# Nanobody variants against a Chengkuizengella helix-turn-helix protein

The target is a helix-turn-helix conjugative transposon-like domain-containing protein from Chengkuizengella.

Target sequence: MQKEGNSNHTSEDRYFLTLVEKAKTGDKESMNEILQLFEEDILKLIKYIPMPREDANQALITEFLSLILEEPKKN

Starting nanobody, numbered sequentially: EVQLVESGGGLVQAGESLRLSCAASGSTSFIFSTGWYRQPPGKQREGVAAITFGGSTLYAESVKGRFAISKANAKNTVYLQMNSLRPEDTAVYYCKVDRFSREYWGQGTQVTVSS

All structures, and the effects of every sequence change, are computed rather than measured.

## Round 1: Arg99 to Phe, Glu103 to Lys

With Arg99 to Phe and Glu103 to Lys in CDR3, the nanobody seems in prediction to bind far less strongly than the starting template. Arg99 originally forms salt bridges with target Glu12 and Asp13, and Glu103 lies against target Lys44. The variant cannot be placed reliably; lost charge pairing and repulsion between lysines are both plausible causes.

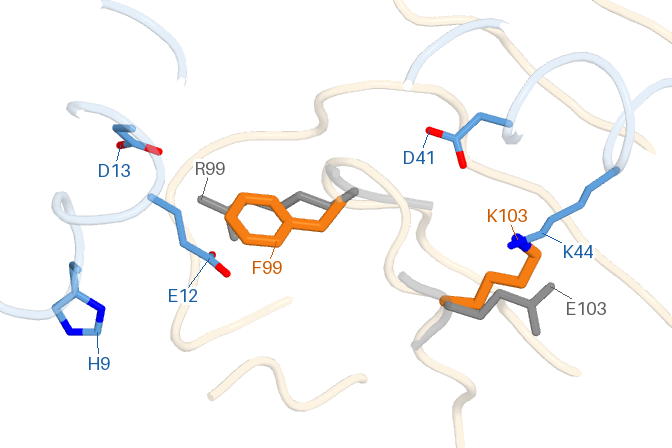
Arg99 to Phe and Glu103 to Lys near target Glu12, Asp13 and Lys44, on the template's pose (old side chains gray, new orange, target blue). Each close-up shows one of several predicted models, with close polar atoms joined by dashes; some don't hold up in repeat predictions, and the text doesn't count them.

## Round 2: Arg99 to Lys

Modelled in complex with the target, the Arg99 to Lys variant is a stronger binder and becomes the template. Lysine stays positive and keeps the salt bridge to target Asp13, but gives up that to Glu12. The contacts do not explain the gain.

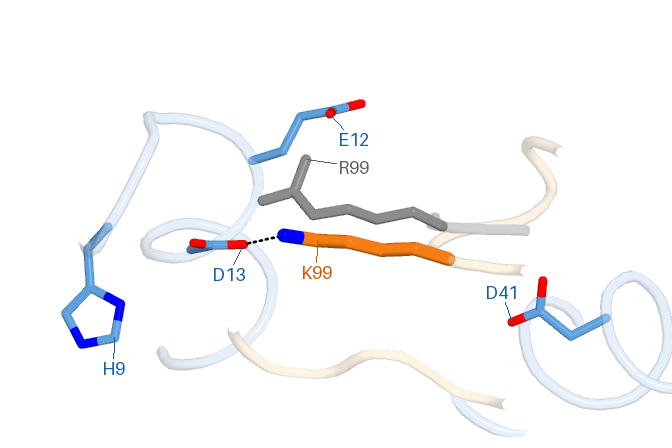
Arg99 to Lys near target Glu12 and Asp13.

## Round 3: Thr52 to Ser, Ser56 to Gly, Arg102 to Tyr

The variant combining Thr52 to Ser, Ser56 to Gly and Arg102 to Tyr performs far worse than the template in prediction. In the template, CDR2 residues Thr52 and Ser56 hydrogen-bond to target Glu63, while Arg102 in CDR3 pairs with target Glu12. Glycine lacks the hydroxyl and tyrosine the charge, but no dependable complex emerges to show which matters.

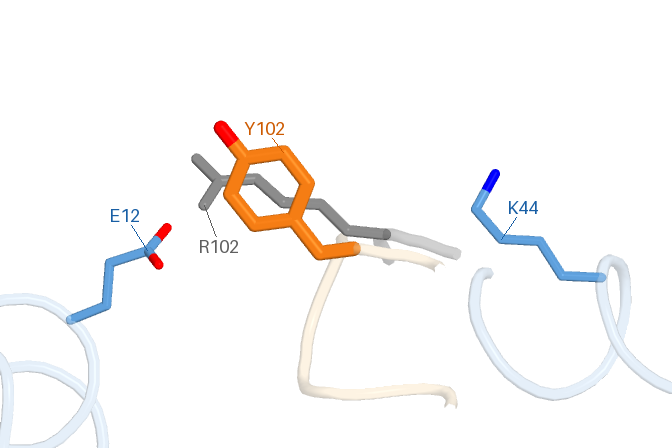
Arg102 to Tyr near target Glu12 and Lys44, on the template's pose.

## Round 4: Leu58 to Glu, Tyr59 to Phe

For Leu58 to Glu with Tyr59 to Phe, both in CDR2, predicted binding is lower. Leu58 rests on target Leu45 and Met51, whereas glutamate retains only Met51; either aromatic residue at 59 merely grazes target Ile49. A charge probably suits this nonpolar patch poorly, although binder Ser101 also loses its hydrogen bond to target Glu40.

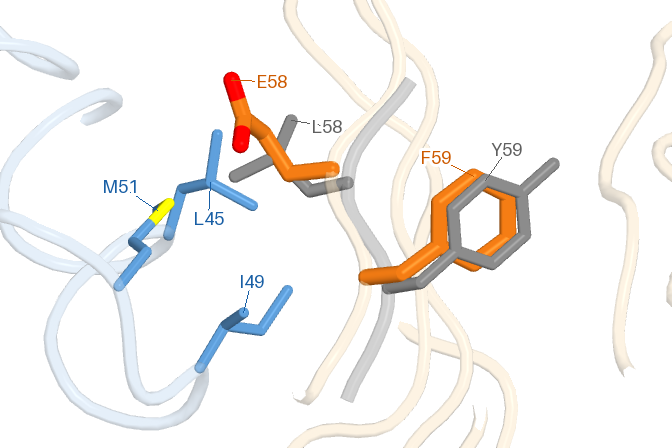
Leu58 to Glu and Tyr59 to Phe near target Leu45, Ile49 and Met51.

## Round 5: Ser29 to Asp, Leu58 to Ile

The nanobody with Ser29 to Asp and Leu58 to Ile is expected to bind more avidly, and both replacements enter the template. In CDR1, Ser29 only brushes target His9 and Asp13, while aspartate lies against His9 and hydrogen-bonds to it. Ile58 stays nonpolar, trading target Leu45 for Ile49 and keeping Met51. Either change could supply the gain.

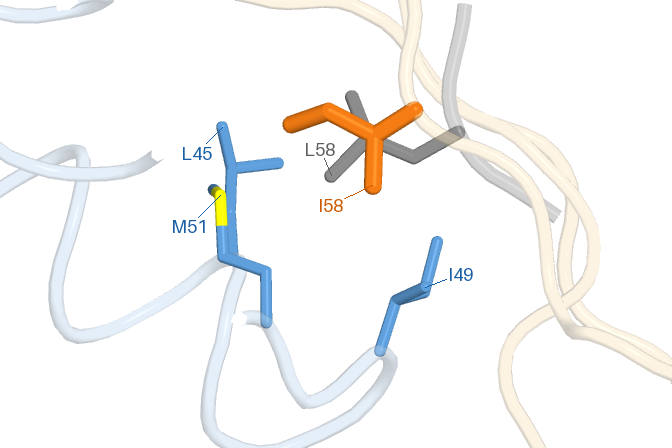
Leu58 to Ile near target Leu45, Ile49 and Met51.

## Round 6: Phe32 to His, Ile58 to Val

Phe32 to His with Ile58 to Val produces much weaker predicted binding. Phe32, in CDR1, normally sits against target Phe38 and Asp41, and Ile58 against Ile49 and Met51. The variant has no reliable placement, perhaps because polar histidine and shorter valine offer less hydrophobic surface.

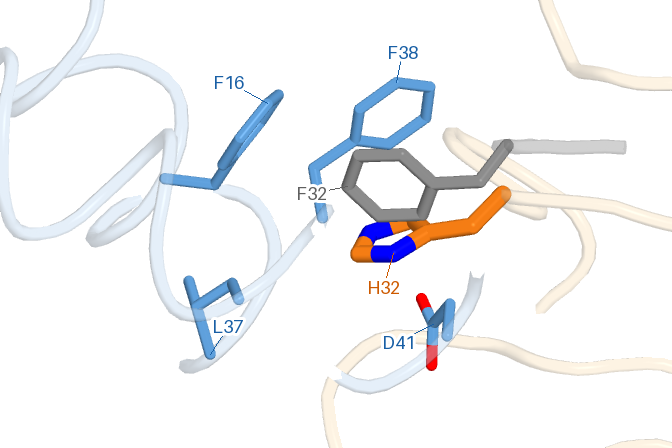
Phe32 to His near target Phe38 and Asp41.

## Round 7: Gly54 to Trp, Asp98 to Tyr, Phe100 to His

With Gly54 to Trp, Asp98 to Tyr and Phe100 to His, modelled binding seems far weaker than the template's. Beforehand, the Gly54 backbone in CDR2 hydrogen-bonds to target Glu63. In CDR3, Asp98 skims target Asp41, Lys44 and Leu45, and Phe100 nestles among Glu12, Asp13, Phe16 and Leu37. Added bulk or a more polar ring at 100 could be responsible, but the variant's position is too uncertain to tell.

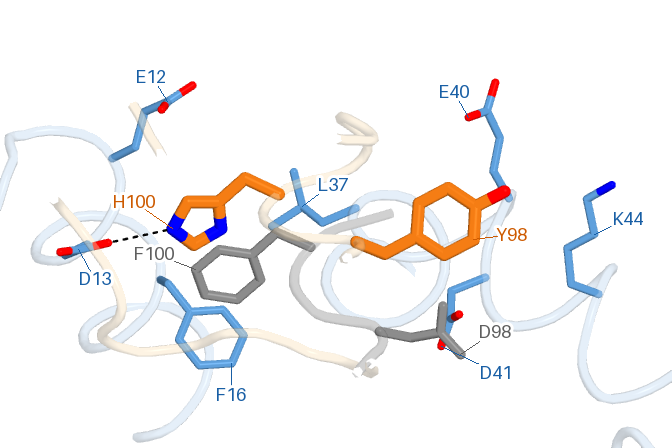
Phe100 to His and Asp98 to Tyr near target Phe16, Leu37, Asp41 and Lys44.

## Round 8: Gly54 to Phe

Modelled with the target, the Gly54 to Phe variant is a weaker binder. In place of glycine's backbone hydrogen bond to target Glu63, the ring covers Leu60, Glu63 and Leu67. The nanobody shifts, separating its framework Tyr37 from target Tyr48 and its Thr52 from Glu63. In this sequence, the new packing apparently fails to offset the losses.

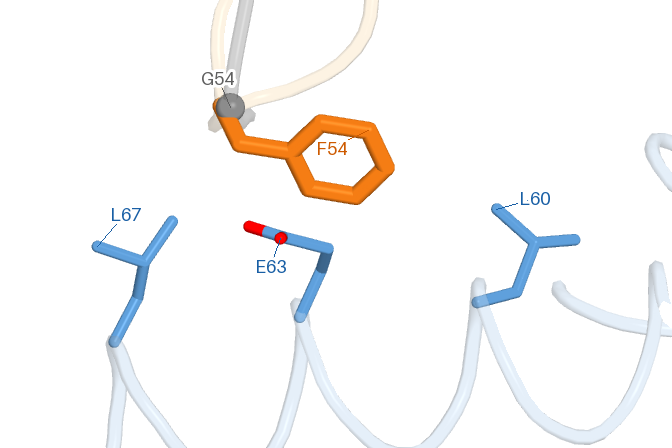
Gly54 to Phe near target Leu60, Glu63 and Leu67, with the template laid onto the new pose.

## Round 9: Phe100 to Asn

Against the target, the Phe100 to Asn variant is predicted to perform worse than the template. Asparagine makes only glancing contact with target Glu12, Asp13, Phe16 and Leu37, which phenylalanine meets closely. This lone replacement suggests that a small polar side chain underfills the site.

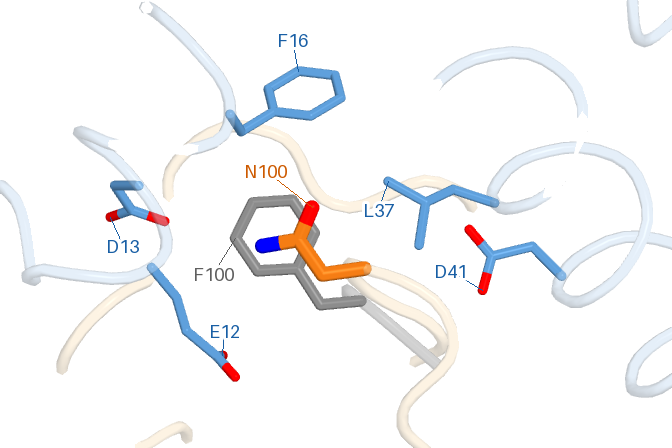
Phe100 to Asn near target Glu12, Asp13, Phe16 and Leu37.

## Round 10: Ser56 to Tyr

For Ser56 to Tyr, predicted binding is about steady, and the template is unchanged. Serine by now has little contact with target Ala59, Thr62 and Glu63. Tyrosine reaches Ala59 and hydrogen-bonds to target Asp55, but binder Phe53 leaves target Leu67, possibly cancelling the benefit.

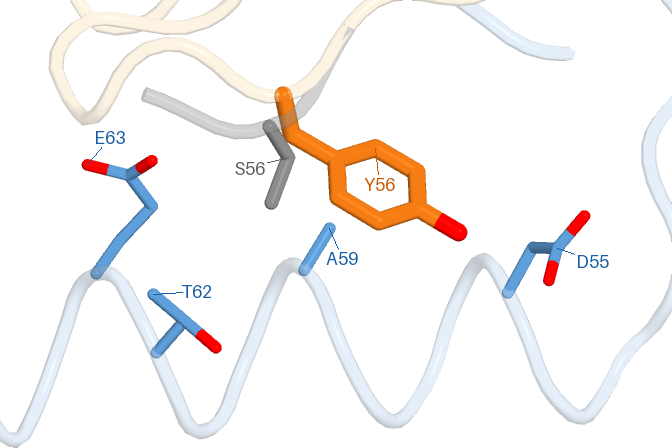
Ser56 to Tyr near target Asp55, Ala59 and Glu63.

## Round 11: Asp29 to Pro, Ser56 to Arg

The nanobody with Asp29 to Pro and Ser56 to Arg is expected to bind less avidly than the template. Proline forfeits the hydrogen bond and packing with target His9. Arg56, unlike serine, reaches target Ile49 and forms a salt bridge with Glu63, but the nanobody moves and its Tyr37 leaves target Tyr48. The individual effects cannot be separated.

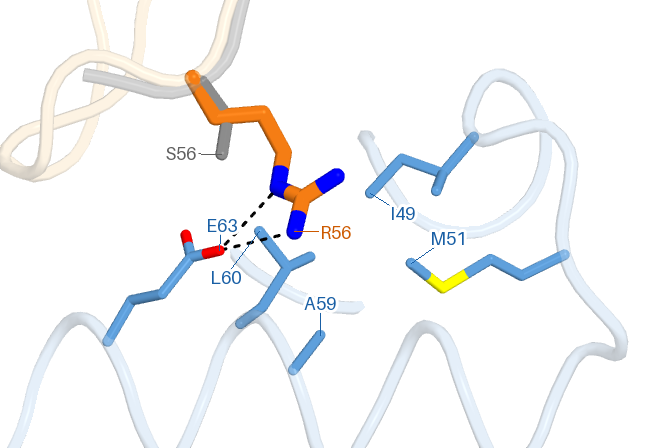
Ser56 to Arg near target Ile49 and Glu63, with the template laid onto the new pose.

## Round 12: Ala50 to Thr

Ala50 to Thr, in CDR2, produces weaker predicted binding. Alanine scarcely reaches target Leu45 and Ile49, whereas threonine presses on Leu45. The branched side chain may displace the nanobody, whose Asp29, Tyr37 and Thr52 lose their packing against target His9, Tyr48 and Glu63, respectively.

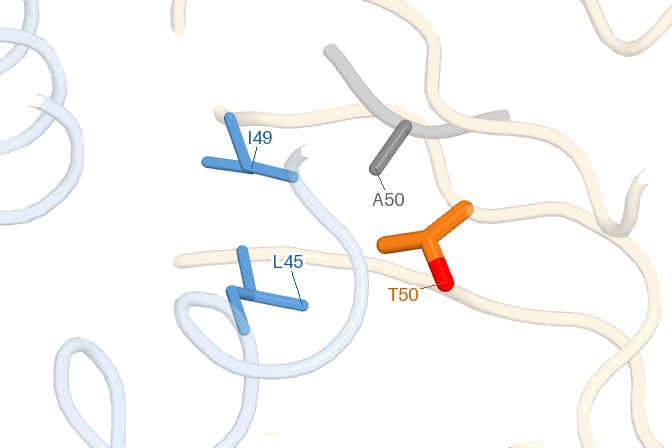
Ala50 to Thr near target Leu45 and Ile49.

## Round 13: Ser33 to Thr, Phe53 to Met, Gly54 to Phe

With Ser33 to Thr, Phe53 to Met and Gly54 to Phe, the nanobody seems in prediction to bind more strongly, and all three enter the template. Thr33, in CDR1, touches target Leu45 less than serine does. Met53 loses a backbone hydrogen bond to target Glu63 but adds Phe64 to its Leu67 contact, while Phe54 spreads over Leu60, Glu63, Phe64 and Leu67. The nanobody shifts much as in round 8, bringing its Phe32 onto target Leu45 and Phe64.

Since Phe54 alone is unfavorable, the gain depends on one or both accompanying replacements. Flexible methionine may accommodate the neighboring ring better than Phe53 does.

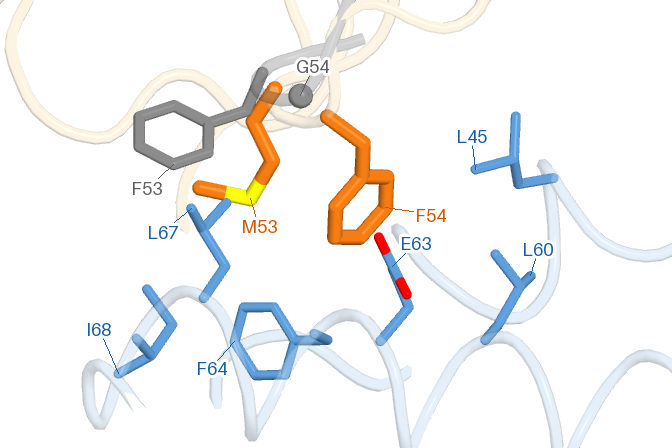
Gly54 to Phe and Phe53 to Met near target Leu60, Glu63, Phe64 and Leu67, with the previous template laid onto the new pose.

## Round 14: Phe32 to Tyr, Phe54 to Asn, Phe100 to Trp

Modelled with the target, the variant carrying Phe32 to Tyr, Phe54 to Asn and Phe100 to Trp is a far weaker binder. The template's Phe32 contacts target Phe38, Ile42, Leu45 and Phe64; Phe54 covers the Leu60 patch; and Phe100 meets Phe16, Leu37 and Phe38. Added polarity or bulk may disrupt these fits, though no trustworthy arrangement is obtained.

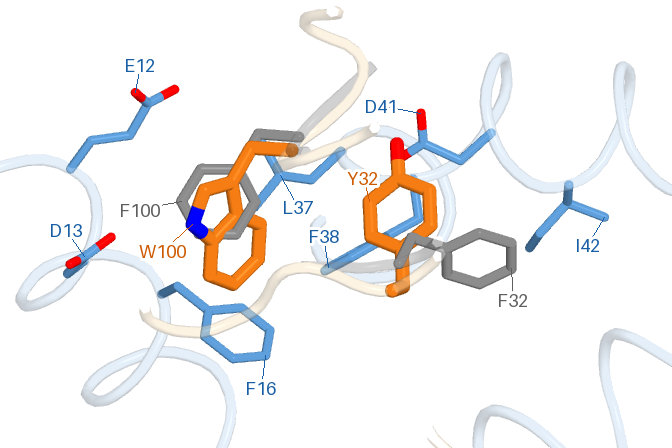
Phe100 to Trp and Phe32 to Tyr near target Phe16, Leu37, Phe38 and Ile42, on the template's pose.

## Round 15: Asp98 to Arg, Phe100 to Arg

The variant with Asp98 to Arg and Phe100 to Arg performs far worse than the template in prediction. Asp98 now pairs with target Lys44, which arginine would repel, and Arg100 would put a charge beside target Phe16, Leu37 and Phe38. Nearby acidic target residues apparently do not compensate, and the placement is unresolved.

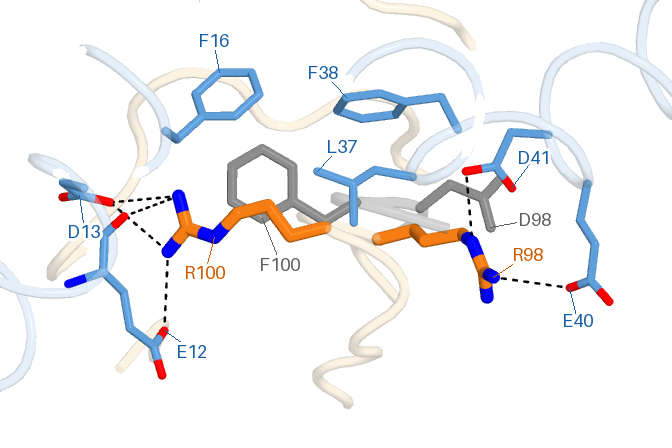
Phe100 to Arg and Asp98 to Arg near target Phe16, Leu37, Phe38 and Asp41.

## Round 16: Phe54 to Ala, Glu103 to Asp

For Phe54 to Ala with Glu103 to Asp, predicted binding is much lower. Alanine keeps contact with target Glu63 but loses Leu60, Phe64 and Leu67. Aspartate, shorter than glutamate, no longer forms the salt bridge to target Lys44. Both losses probably contribute.

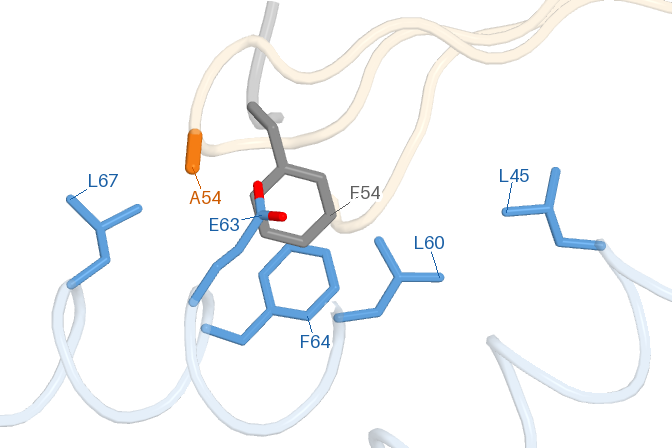
Phe54 to Ala near target Leu60, Glu63, Phe64 and Leu67.

## The final design and the target's preferences

The best design is the round 13 template, carrying Asp29, Thr33, Met53, Phe54, Ile58 and Lys99. It is predicted to bind far better than the starting nanobody, with moderate confidence in its interface.

Final sequence: EVQLVESGGGLVQAGESLRLSCAASGSTDFIFTTGWYRQPPGKQREGVAAITMFGSTIYAESVKGRFAISKANAKNTVYLQMNSLRPEDTAVYYCKVDKFSREYWGQGTQVTVSS

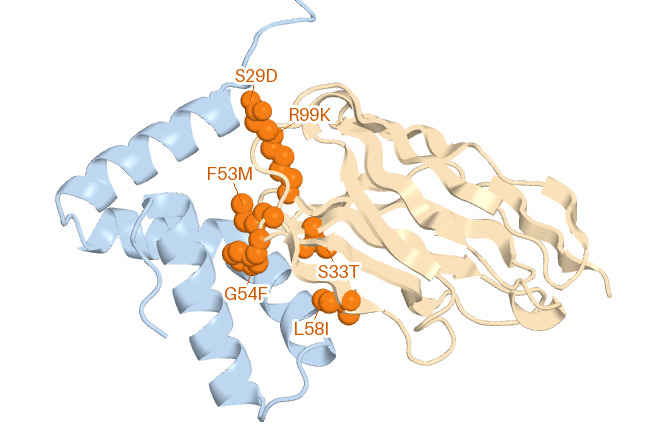
The final complex, with the target pale blue, the nanobody pale orange and side chains differing from the start as orange spheres.

The predictions favor hydrophobic side chains against the target's helices. Binder Phe30 covers target Phe16 and Leu17, Phe100 meets Phe16, Leu37 and Phe38, and Phe32 spans Phe38, Ile42, Leu45 and Phe64. Binder Phe54, favored alongside Met53 and Thr33, occupies the patch of target Leu60, Phe64 and Leu67. Binder position 58 appears to suit a nonpolar residue such as isoleucine, which ends up against target Tyr48.

Around this core, the favored design matches charges: binder Lys99 with target Asp13, Arg102 with Glu12, and Asp98 and Glu103 with Lys44. Binder Asp29 hydrogen-bonds to target His9, and Ser101 to the target backbone at Leu37, Glu39 and Glu40.

The predictions disfavor asparagine at binder position 100, threonine at 50, and Phe54 introduced alone. Less certainly, because these changes come in combinations, they argue against making the core phenylalanines smaller or more polar, placing a charge at 58, and removing or reversing the CDR3 charges.